# Side-chain swaps in a minibinder for an NTF2 family protein

The target was a nuclear transport factor 2 (NTF2) family protein from *Paraburkholderia nemoris*.

Target sequence: MWIMLPMLGLTSPFASAECHGSRESNARSVALTFQEDFFNRHELAAGWRFLSSDYRQHNPNLPEGREPFIEFFSSYFSEHPEAHASVIRSAVDGDLVYVHVLFRSAPSDRGRAVVNIYRIRGKQIVEHWDVVQPVPAESRNANTMF

Starting binder: GKKMKENYRKAKKIAFKIFSKLFKLYEKLDFSEEEEEEFYKYAKELDDILKEAKTSDDFEEIERKFETVEKKAEKLIEKVKKQ

Here is the predicted structure of the unmutated complex.
């Protein structure tokens, strides 16, 4: 019985591995640069640079779309000029970048553990989800949430 | 104080309008890597002017700075359109 072989040129392991590694490294760089420039340096231009014009928001507490997202945080940064997102670690799964962050509105804020999930297309973020857990005053163990 | 906060709110509205206009034009055009870096430089300059507006008591100077940088970005856009 003959089984039709897939097109070999489409599945070269070395070319495929190098392409995925470069693409994943580029995706991580986009997400991490956005995190720093927008959430830590409060540079509004980073919102337009890194968020696509068709940007889609899945956090129910944030508005849909690029410009409404930027407007929301423009006001937030005015009220919280020391707001900061400390990147703890990140991971890549295909076109998704997961960024584990301690987000604090001020140095005195215990903050929130956030896992931001960004879908990357080219040099831009096209989609965002997150998972958020407040940092409590006390823990049942000796470890941080980070 | 109160007047400085109001001026800053006005500056944010101006900056937001400029960014929205410039990036919508930028997105429709094919910038070279060098032209793209120049465009982002102007976008960063607009952000720096906005940050300056937080502590400035001279709103007219802030407006003039916005206009100057916006015109540079628009001149770059027009150059790219003609390619």
């Amino acid at each position: 019985m003959w089984i039709m072989l897939p097109m070999l040129g489409l599945t070269s392991p070395f070319a495929s591995a190098e392409c995925h590694g470069s693409r994943e490294s580029n995706a991580r760089s986009v997400a991490l640069t956005f995190q720093e420039d927008f959430f830590n340096r409060h540079e509004l231009a980073a919102g337009w640079r890194f968020l696509s014009s068709d940007y889609r928001q899945h956090n129910p507490n944030l508005p849909e779309g690029r410009e409404p997202f930027i407007e929301f945080f423009s006001s937030y940064f005015s009220e919280h000029p020391e707001a900061h997102a400390s990147v703890i670690r990140s991971a890549v799964d295909g076109d998704l970048v997961y960024v584990h962050v301690l987000f604090r509105s001020a140095p005195s804020d215990r903050g929130r553990a956030v896992v931001n999930i960004y879908r990357i297309r080219g040099k831009q973020i096209v989609e965002h989800w997150d998972v958020v857990q407040p940092v409590p005053a006390e823990s049942r163990n000796a470890n941080t949430m980070f | 104080g109160k007047k400085m906060k109001e001026n800053y709110r006005k500056a944010k509205k101006i900056a937001f309008k400029i960014f929205s206009k410039l990036f919508k034009l930028y997105e429709k055009l094919d910038f070279s890597e060098e032209e793209e870096e120049e465009f982002y430089k102007y976008a960063k300059e607009l952000d720096d002017i906005l940050k300056e507006a937080k502590t400035s008591d001279d709103f007219e100077e802030i407006e003039r700075k916005f206009e100057t940088v916006e015109k540079k970005a628009e001149k770059l856009i027009e150059k790219v359109k003609k390619q």

All structures and outcomes described here were computed, not measured.

## Candidate 1

In binder helix 1, the swaps were Phe19 to Tyr and Phe23 to Asn. Both original rings lay against target Trp48, with Phe19 also meeting target Ala45 and Phe23 target Arg49. Against the baseline, the starting design, the pair was predicted to make a much poorer binder.

Tyr19 kept the old contacts. Asn23 touched Trp48 and hydrogen-bonded to its backbone but lost Arg49, plausibly a poor trade for a broad aromatic surface.

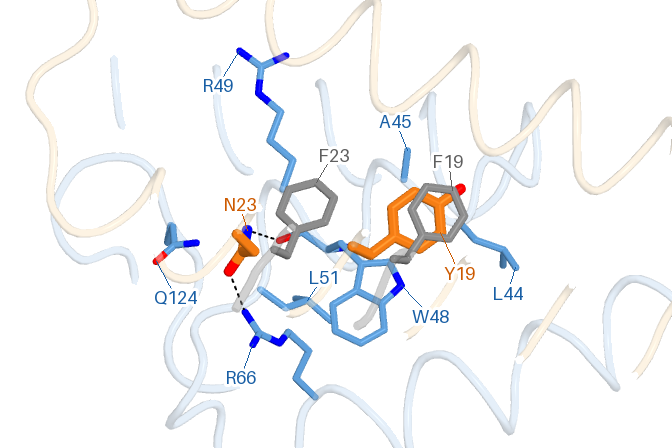
Phe19 to Tyr and Phe23 to Asn, with old side chains gray, new ones orange, and target residues including Ala45, Trp48 and Arg49 blue. In every panel, a dashed line is a polar contact in that particular model; the description keeps to bonds found in a majority of the models.

## Candidate 2

Phe19 to Tyr returned with Phe16 to Ala, which removed a helix 1 ring from target Trp48, Ile70 and Glu71. Predicted affinity was roughly retained, and the baseline stayed.

Ala16 only grazed the target, but binder Ser20 settled against Trp48 and binder Glu37 paired with target Arg49. Such new contacts may have compensated for the missing ring.

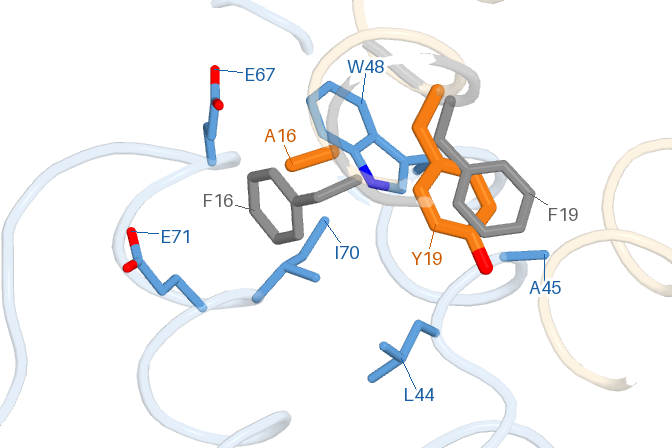
Phe16 to Ala and Phe19 to Tyr beside target Ala45, Trp48, Ile70 and Glu71.

## Candidate 3

Helix 1 received Phe19 to Val, over target Ala45 and Trp48, and Glu27 to Asp, at a salt bridge with target Arg66. Under these swaps, modelled binding was far worse.

Asp27 preserved the bridge, but Val19 lost Ala45 and binder Phe23 lost target Arg49. Valine, short and branched near the backbone, probably filled the site poorly.

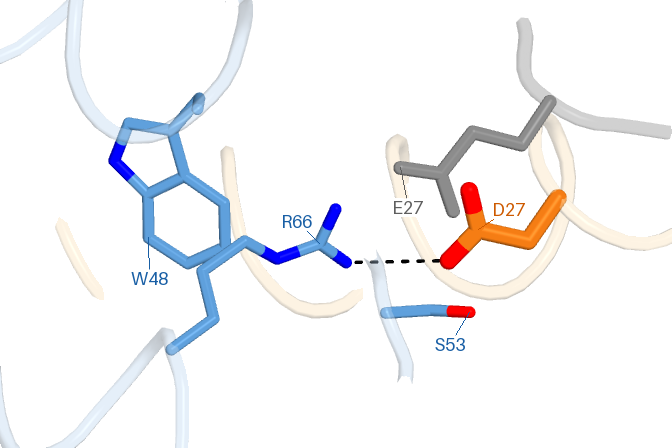
Glu27 to Asp with target Trp48, Ser53 and Arg66.

## Candidate 4

Tyr8 to Leu accompanied Phe23 to Met in helix 1. Tyr8 had brushed target Ser78, while Phe23 rested on target Trp48 and Arg49. Owing to these swaps, the complex was expected to weaken greatly.

Leu8 made no lasting contact, and Met23 held only Trp48. A flexible chain may have been a poor substitute for a flat ring, although neither swap was tested alone.

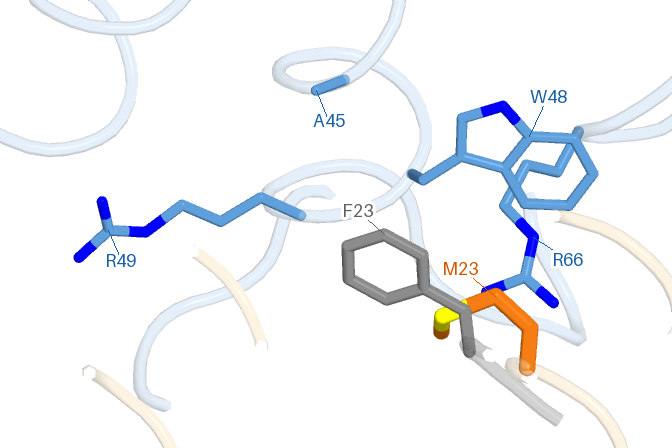
Phe23 to Met near target Trp48 and Arg49.

## Candidate 5

Helix 2 received Glu36 to Leu and Asp47 to Tyr. Glu36 had formed a salt bridge with target Lys123. Asp47 had nestled against target Glu43 and Leu44, hydrogen-bonding to the target backbone at Leu44 and Ala45. Carrying both swaps, the candidate was predicted to bind far more weakly than the baseline.

Leu36 lost the bridge, and Tyr47 bonded instead to the backbone of target His42. A small carboxylate suits the exposed backbone NH groups at the start of a helix, a role tyrosine probably could not fill.

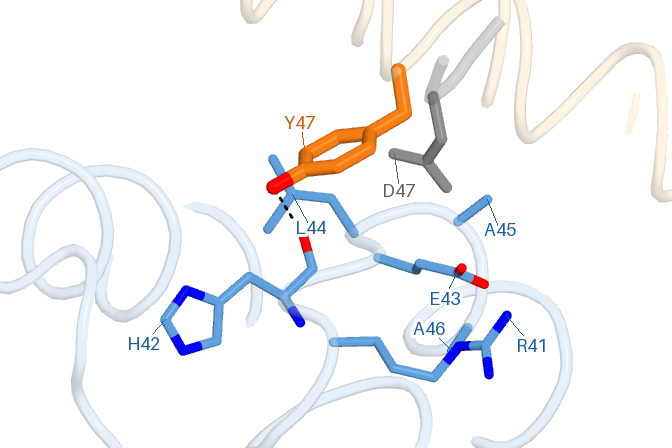
Asp47 to Tyr among target His42, Glu43, Leu44 and Ala45.

## Candidate 6

Tyr40 to Trp and Ala43 to Val enlarged helix 2 residues that had, respectively, leaned on target Arg49 and skimmed target Ala45. In predicted binding, the advantage went to the baseline.

Both replacements kept those contacts, but binder Phe23 lost Arg49 and binder Glu36 lost target Lys123. The extra bulk may have disturbed the surrounding fit.

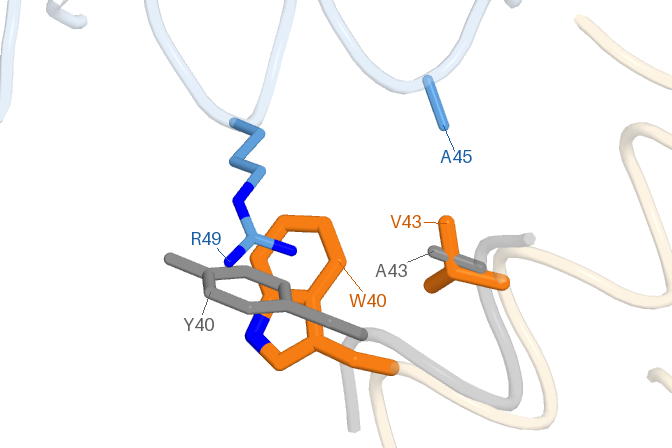
Tyr40 to Trp and Ala43 to Val opposite target Ala45 and Arg49.

## Candidate 7

Phe19 to Leu changed the helix 1 residue covering target Ala45 and Trp48, while Lys54 to Arg changed a helix 2 residue with no regular target partner. Against the baseline, the pair was predicted to make a better binder, and both swaps entered the new baseline.

Leu19 kept both contacts, binder Ser20 gained Trp48, and binder Phe23 gained Ala45. Arg54 lightly touched target Phe77, Ser78 and Pro81, while binder Glu36 lost its salt bridge. Leucine perhaps let the helix seat more closely, though the credit could not be divided.

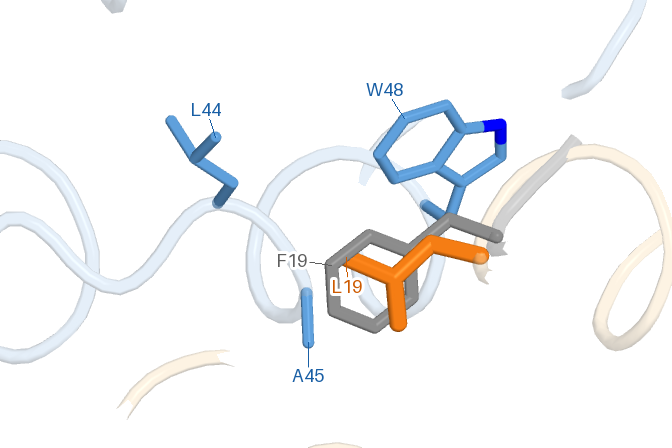
Phe19 to Leu with target Leu44, Ala45 and Trp48.

## Candidate 8

Helix 1 received Phe16 to Tyr and Glu27 to Asn. Phe16 had contacted target Trp48, Glu67, Ile70 and Glu71, and Glu27 had paired with target Arg66. Computed affinity remained about level with the baseline, and neither swap was kept.

The binder shifted, with Tyr16 retaining Trp48 and Glu67 while Asn27 lost the bridge. New salt bridges, from binder Lys12 to target Glu71 and binder Glu36 to target Arg49, may have offset the loss.

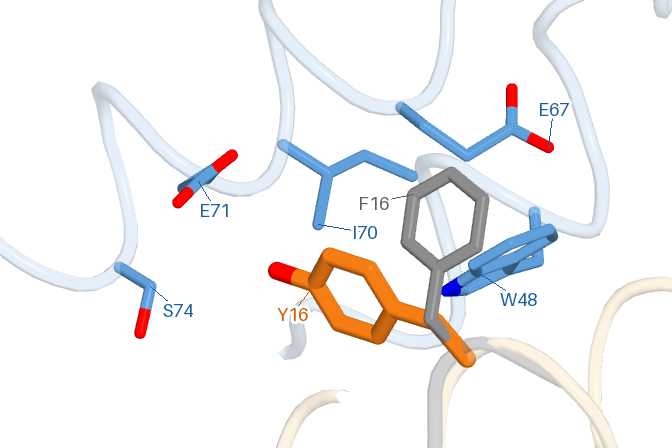
Phe16 to Tyr near target Trp48, Glu67 and Glu71, with the old binder overlaid on the new pose.

## Candidate 9

In helix 2, Lys44 to His replaced the salt-bridge partner of target Glu43, and Asp47 to Leu replaced the residue bonded to the backbone of target Leu44 and Ala45. Under these swaps, predicted binding was much worse.

The binder moved, placing His44 against Ala45 and Leu47 against Leu44 and Ala45. Leucine's side chain cannot accept hydrogen bonds, so an anchor was probably lost.

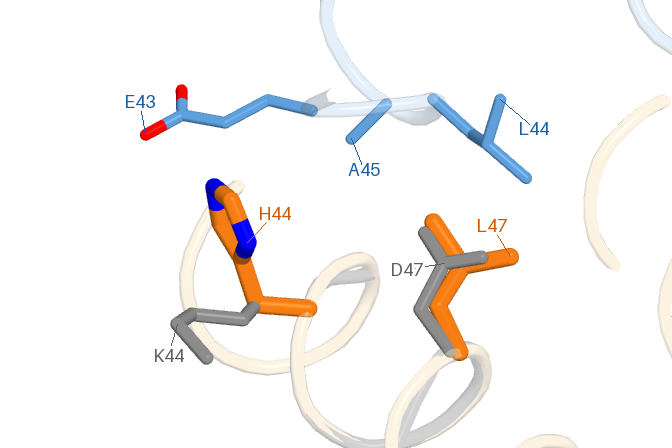
Lys44 to His and Asp47 to Leu by target Glu43, Leu44 and Ala45, with the old binder overlaid on the new pose.

## Candidate 10

Glu27 to Ala altered the helix 1 partner of target Arg66, and Tyr40 to Gln the helix 2 ring against target Arg49. Owing to the pair, the modelled complex weakened.

Ala27 had no persistent contact, whereas Gln40 stayed against Arg49 and added a hydrogen bond to it. That bond apparently did not repay the combined loss of a salt bridge and an aromatic face.

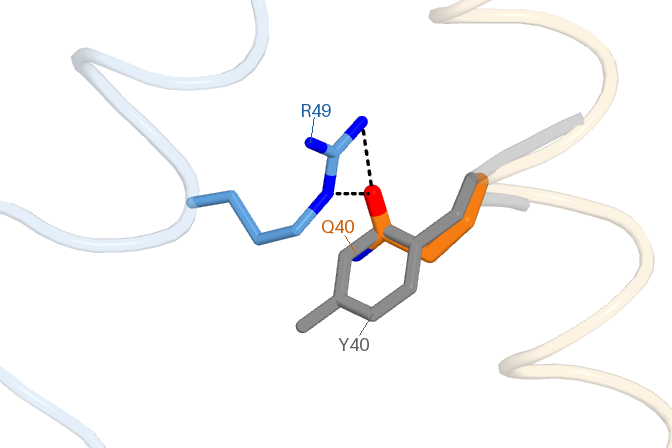
Tyr40 to Gln beside target Arg49.

## Candidate 11

Ala43 to Arg and Leu50 to Met changed helix 2 residues in glancing contact with target Ala45 and Leu44, respectively. Carrying them, the binder was expected to be far weaker than the baseline.

It could not be placed reliably, so no contacts explained the result. One possibility was that arginine needed more room than position 43 offered.

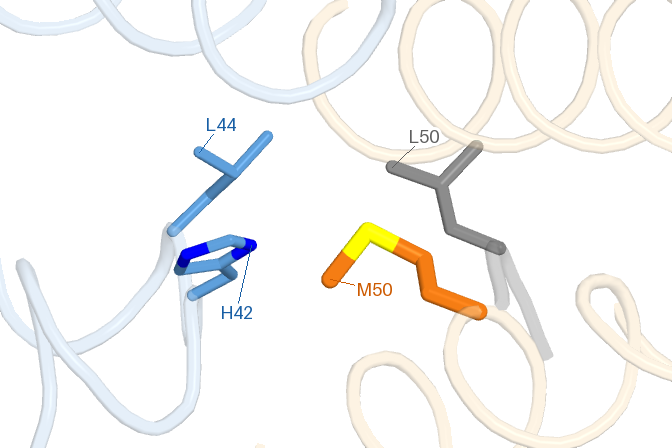
Leu50 to Met with target His42 and Leu44.

## Candidate 12

Leu19 to Ala shortened the helix 1 residue on target Ala45 and Trp48, and Tyr40 to Arg replaced the helix 2 ring on target Arg49. The binding prediction favored the baseline by a wide margin.

Ala19 and binder Phe23 both lost Ala45, while Arg40 put a positive charge beside Arg49. Poorer packing and repulsion could each have contributed.

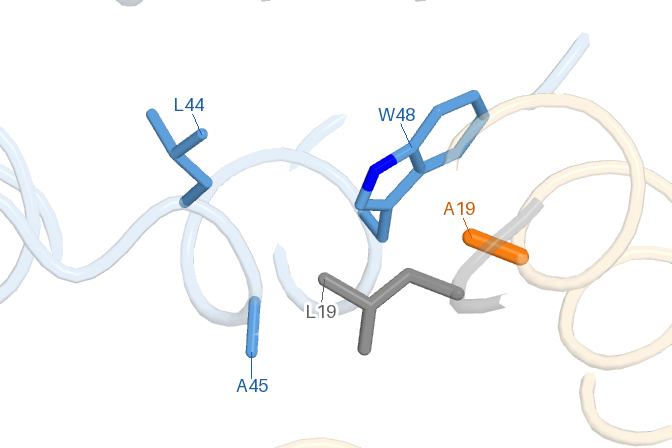
Leu19 to Ala near target Leu44, Ala45 and Trp48.

## Candidate 13

Helix 2 received Lys44 to Arg, at the bridge to target Glu43, and Asp47 to Met, at the backbone bonds to target Leu44 and Ala45. Against the baseline, these swaps were predicted to leave a poorer binder.

In a shifted pose, Arg44 lay against Ala45, and Met47 touched Leu44 and Ala45 without the hydrogen bonds. Nonpolar contact again seemed unable to replace the aspartate's grip.

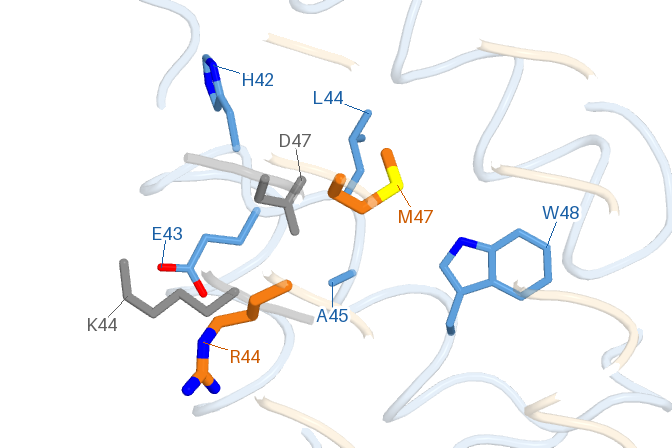
Lys44 to Arg and Asp47 to Met alongside target Glu43, Leu44 and Ala45.

## Candidate 14

Phe16 to Gly and Phe23 to Leu replaced helix 1 rings flanking target Trp48. Phe16 had also met target Glu67, Ile70 and Glu71, and Phe23 target Ala45 and Arg49. Predicted affinity was greatly diminished relative to the baseline.

No dependable binding geometry emerged to explain why. Glycine may have loosened the helix, and leucine may have offered too little surface at position 23.

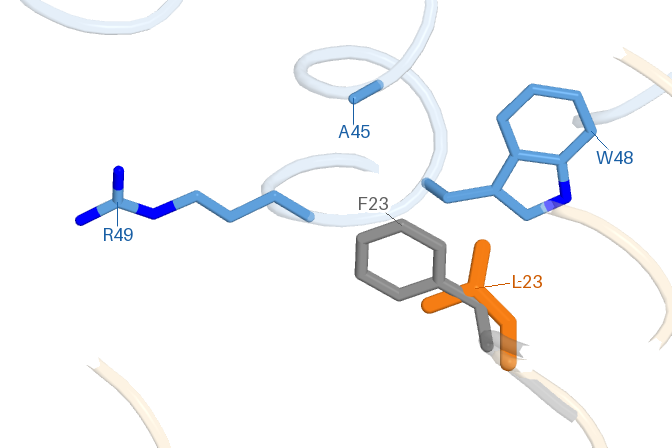
Phe23 to Leu near target Ala45, Trp48 and Arg49, with the candidate overlaid on the earlier pose.

## Candidate 15

Leu19 to Ile, facing target Ala45 and Trp48 from helix 1, came with Tyr40 to Trp, facing target Arg49 from helix 2. Under this pair, computed binding was worse.

Ile19 kept its partners, and Trp40 spread across Ala45, Trp48 and Arg49, while binder Phe23 traded Ala45 for target Arg66. These contacts gave no clear reason for the decline.

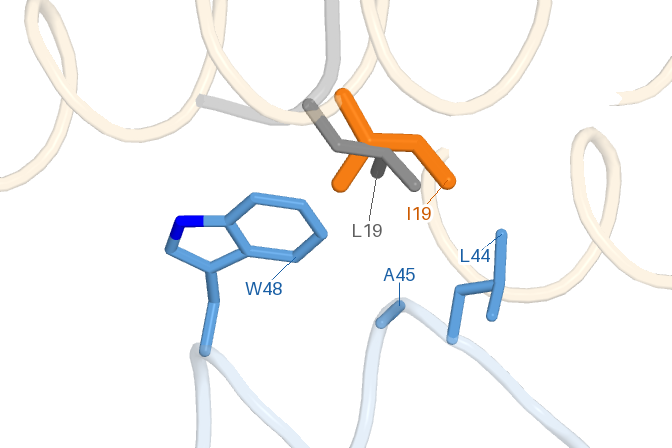
Leu19 to Ile beside target Leu44, Ala45 and Trp48.

## Candidate 16

In helix 1, Phe16 to Asn replaced the ring between target Trp48 and Ile70, and Glu27 to Leu replaced the partner of target Arg66. Owing to these swaps, the complex was predicted to weaken sharply.

The binder docked differently, with Asn16 bonding to the backbone of target His42 and Leu44, and Leu27 resting on target Glu67, Pro68 and Glu71. Rearranging the helix's polar and nonpolar pattern may have undermined its earlier orientation.

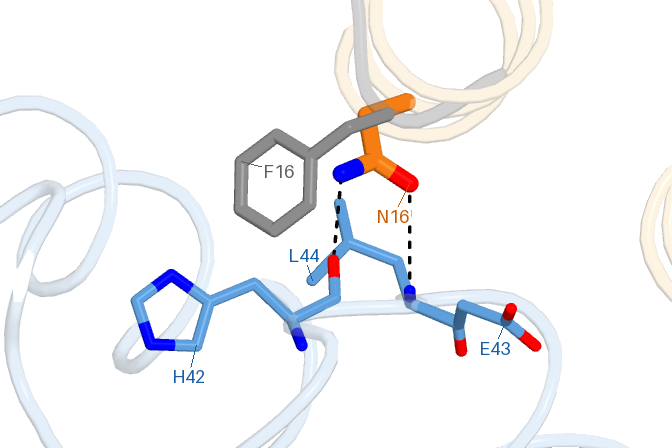
Phe16 to Asn by target His42, Glu43 and Leu44, with the old binder overlaid on the new pose.

## Candidate 17

Glu27 to Leu, at the helix 1 bridge to target Arg66, was paired with Lys51 to Tyr in helix 2. Lys51 had hydrogen-bonded to the backbone of target Arg41. Carrying both, the candidate was modelled as a far weaker binder than the baseline.

Its placement was too uncertain to assign contacts. Removing polar links at opposite ends of the interface was a possible cause.

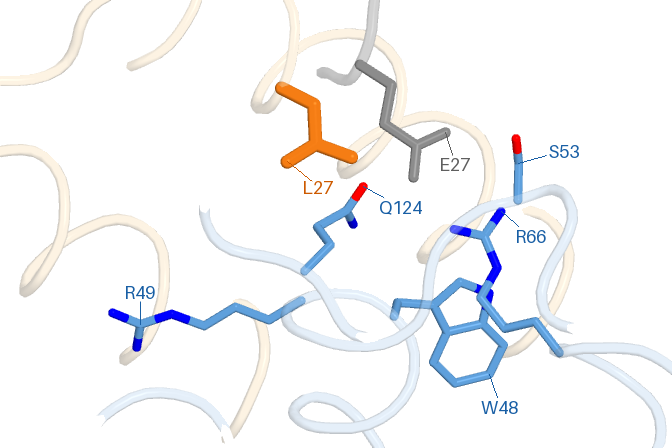
Glu27 to Leu with target Trp48, Arg49 and Arg66.

## Candidate 18

Phe16 to Ala removed the helix 1 ring from target Trp48, Glu67, Ile70 and Glu71, and Lys44 to Thr replaced the helix 2 partner of target Glu43. In predicted binding, the advantage went to the candidate, which became the baseline.

Ala16 made no sustained contact, and Thr44 only brushed target Glu43 and Ala45. However, binder Lys24 now lay against Trp48 and formed a salt bridge with Glu67. Removing the ring may have allowed this arrangement, although the threonine's contribution could not be separated.

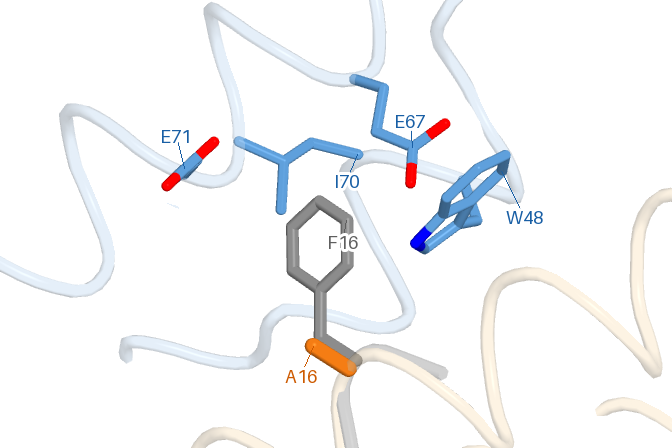
Phe16 to Ala opposite target Trp48, Glu67, Ile70 and Glu71.

## What the target wants from a binder

The best design carried Phe16 to Ala, Phe19 to Leu, Lys44 to Thr and Lys54 to Arg. It was predicted to bind far better than the start, with a confidently modelled interface.

Final binder: GKKMKENYRKAKKIAAKILSKLFKLYEKLDFSEEEEEEFYKYATELDDILKEARTSDDFEEIERKFETVEKKAEKLIEKVKKQ

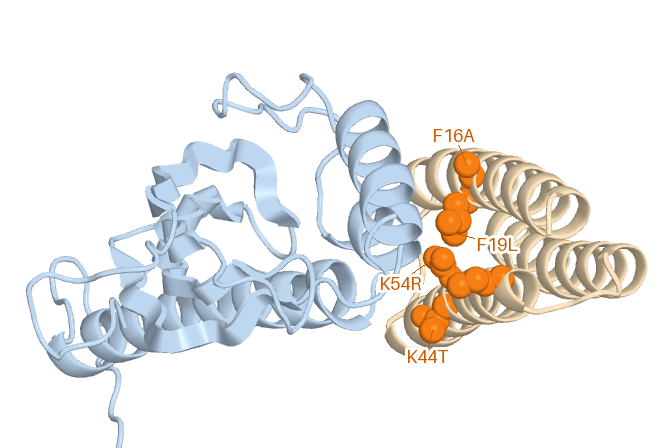
The final complex, with the target pale blue, the binder pale orange and the changed side chains as orange spheres.

Because swaps came in pairs, preferences at single positions remained inferences. On binder helix 1, the predictions favored a fitted nonpolar surface around target Trp48: leucine at 19, which also reached target Leu44 and Ala45, and phenylalanine at 23, extending to target Arg49. Binder Ser20 and Lys24 completed that patch, and alanine sufficed at 16. Binder Lys24 and Glu27 supplied opposite charges for target Glu67 and Arg66, though one shifted candidate tolerated losing the Arg66 bridge.

On helix 2, the predictions favored aspartate at 47 for the backbone of target Leu44 and Ala45, tyrosine at 40 against target Arg49, and a small residue at 43. Binder Lys51 and Arg54 donated hydrogen bonds to the target backbone at Arg41 and Ser78, whereas the salt bridges from binder positions 36 and 44 appeared dispensable.

The predictions argued against short or beta-branched residues at binder position 19, glycine or asparagine at 16, bulk at 43, a positive charge at 40, and giving up either the ring at 23 or the carboxylate at 47.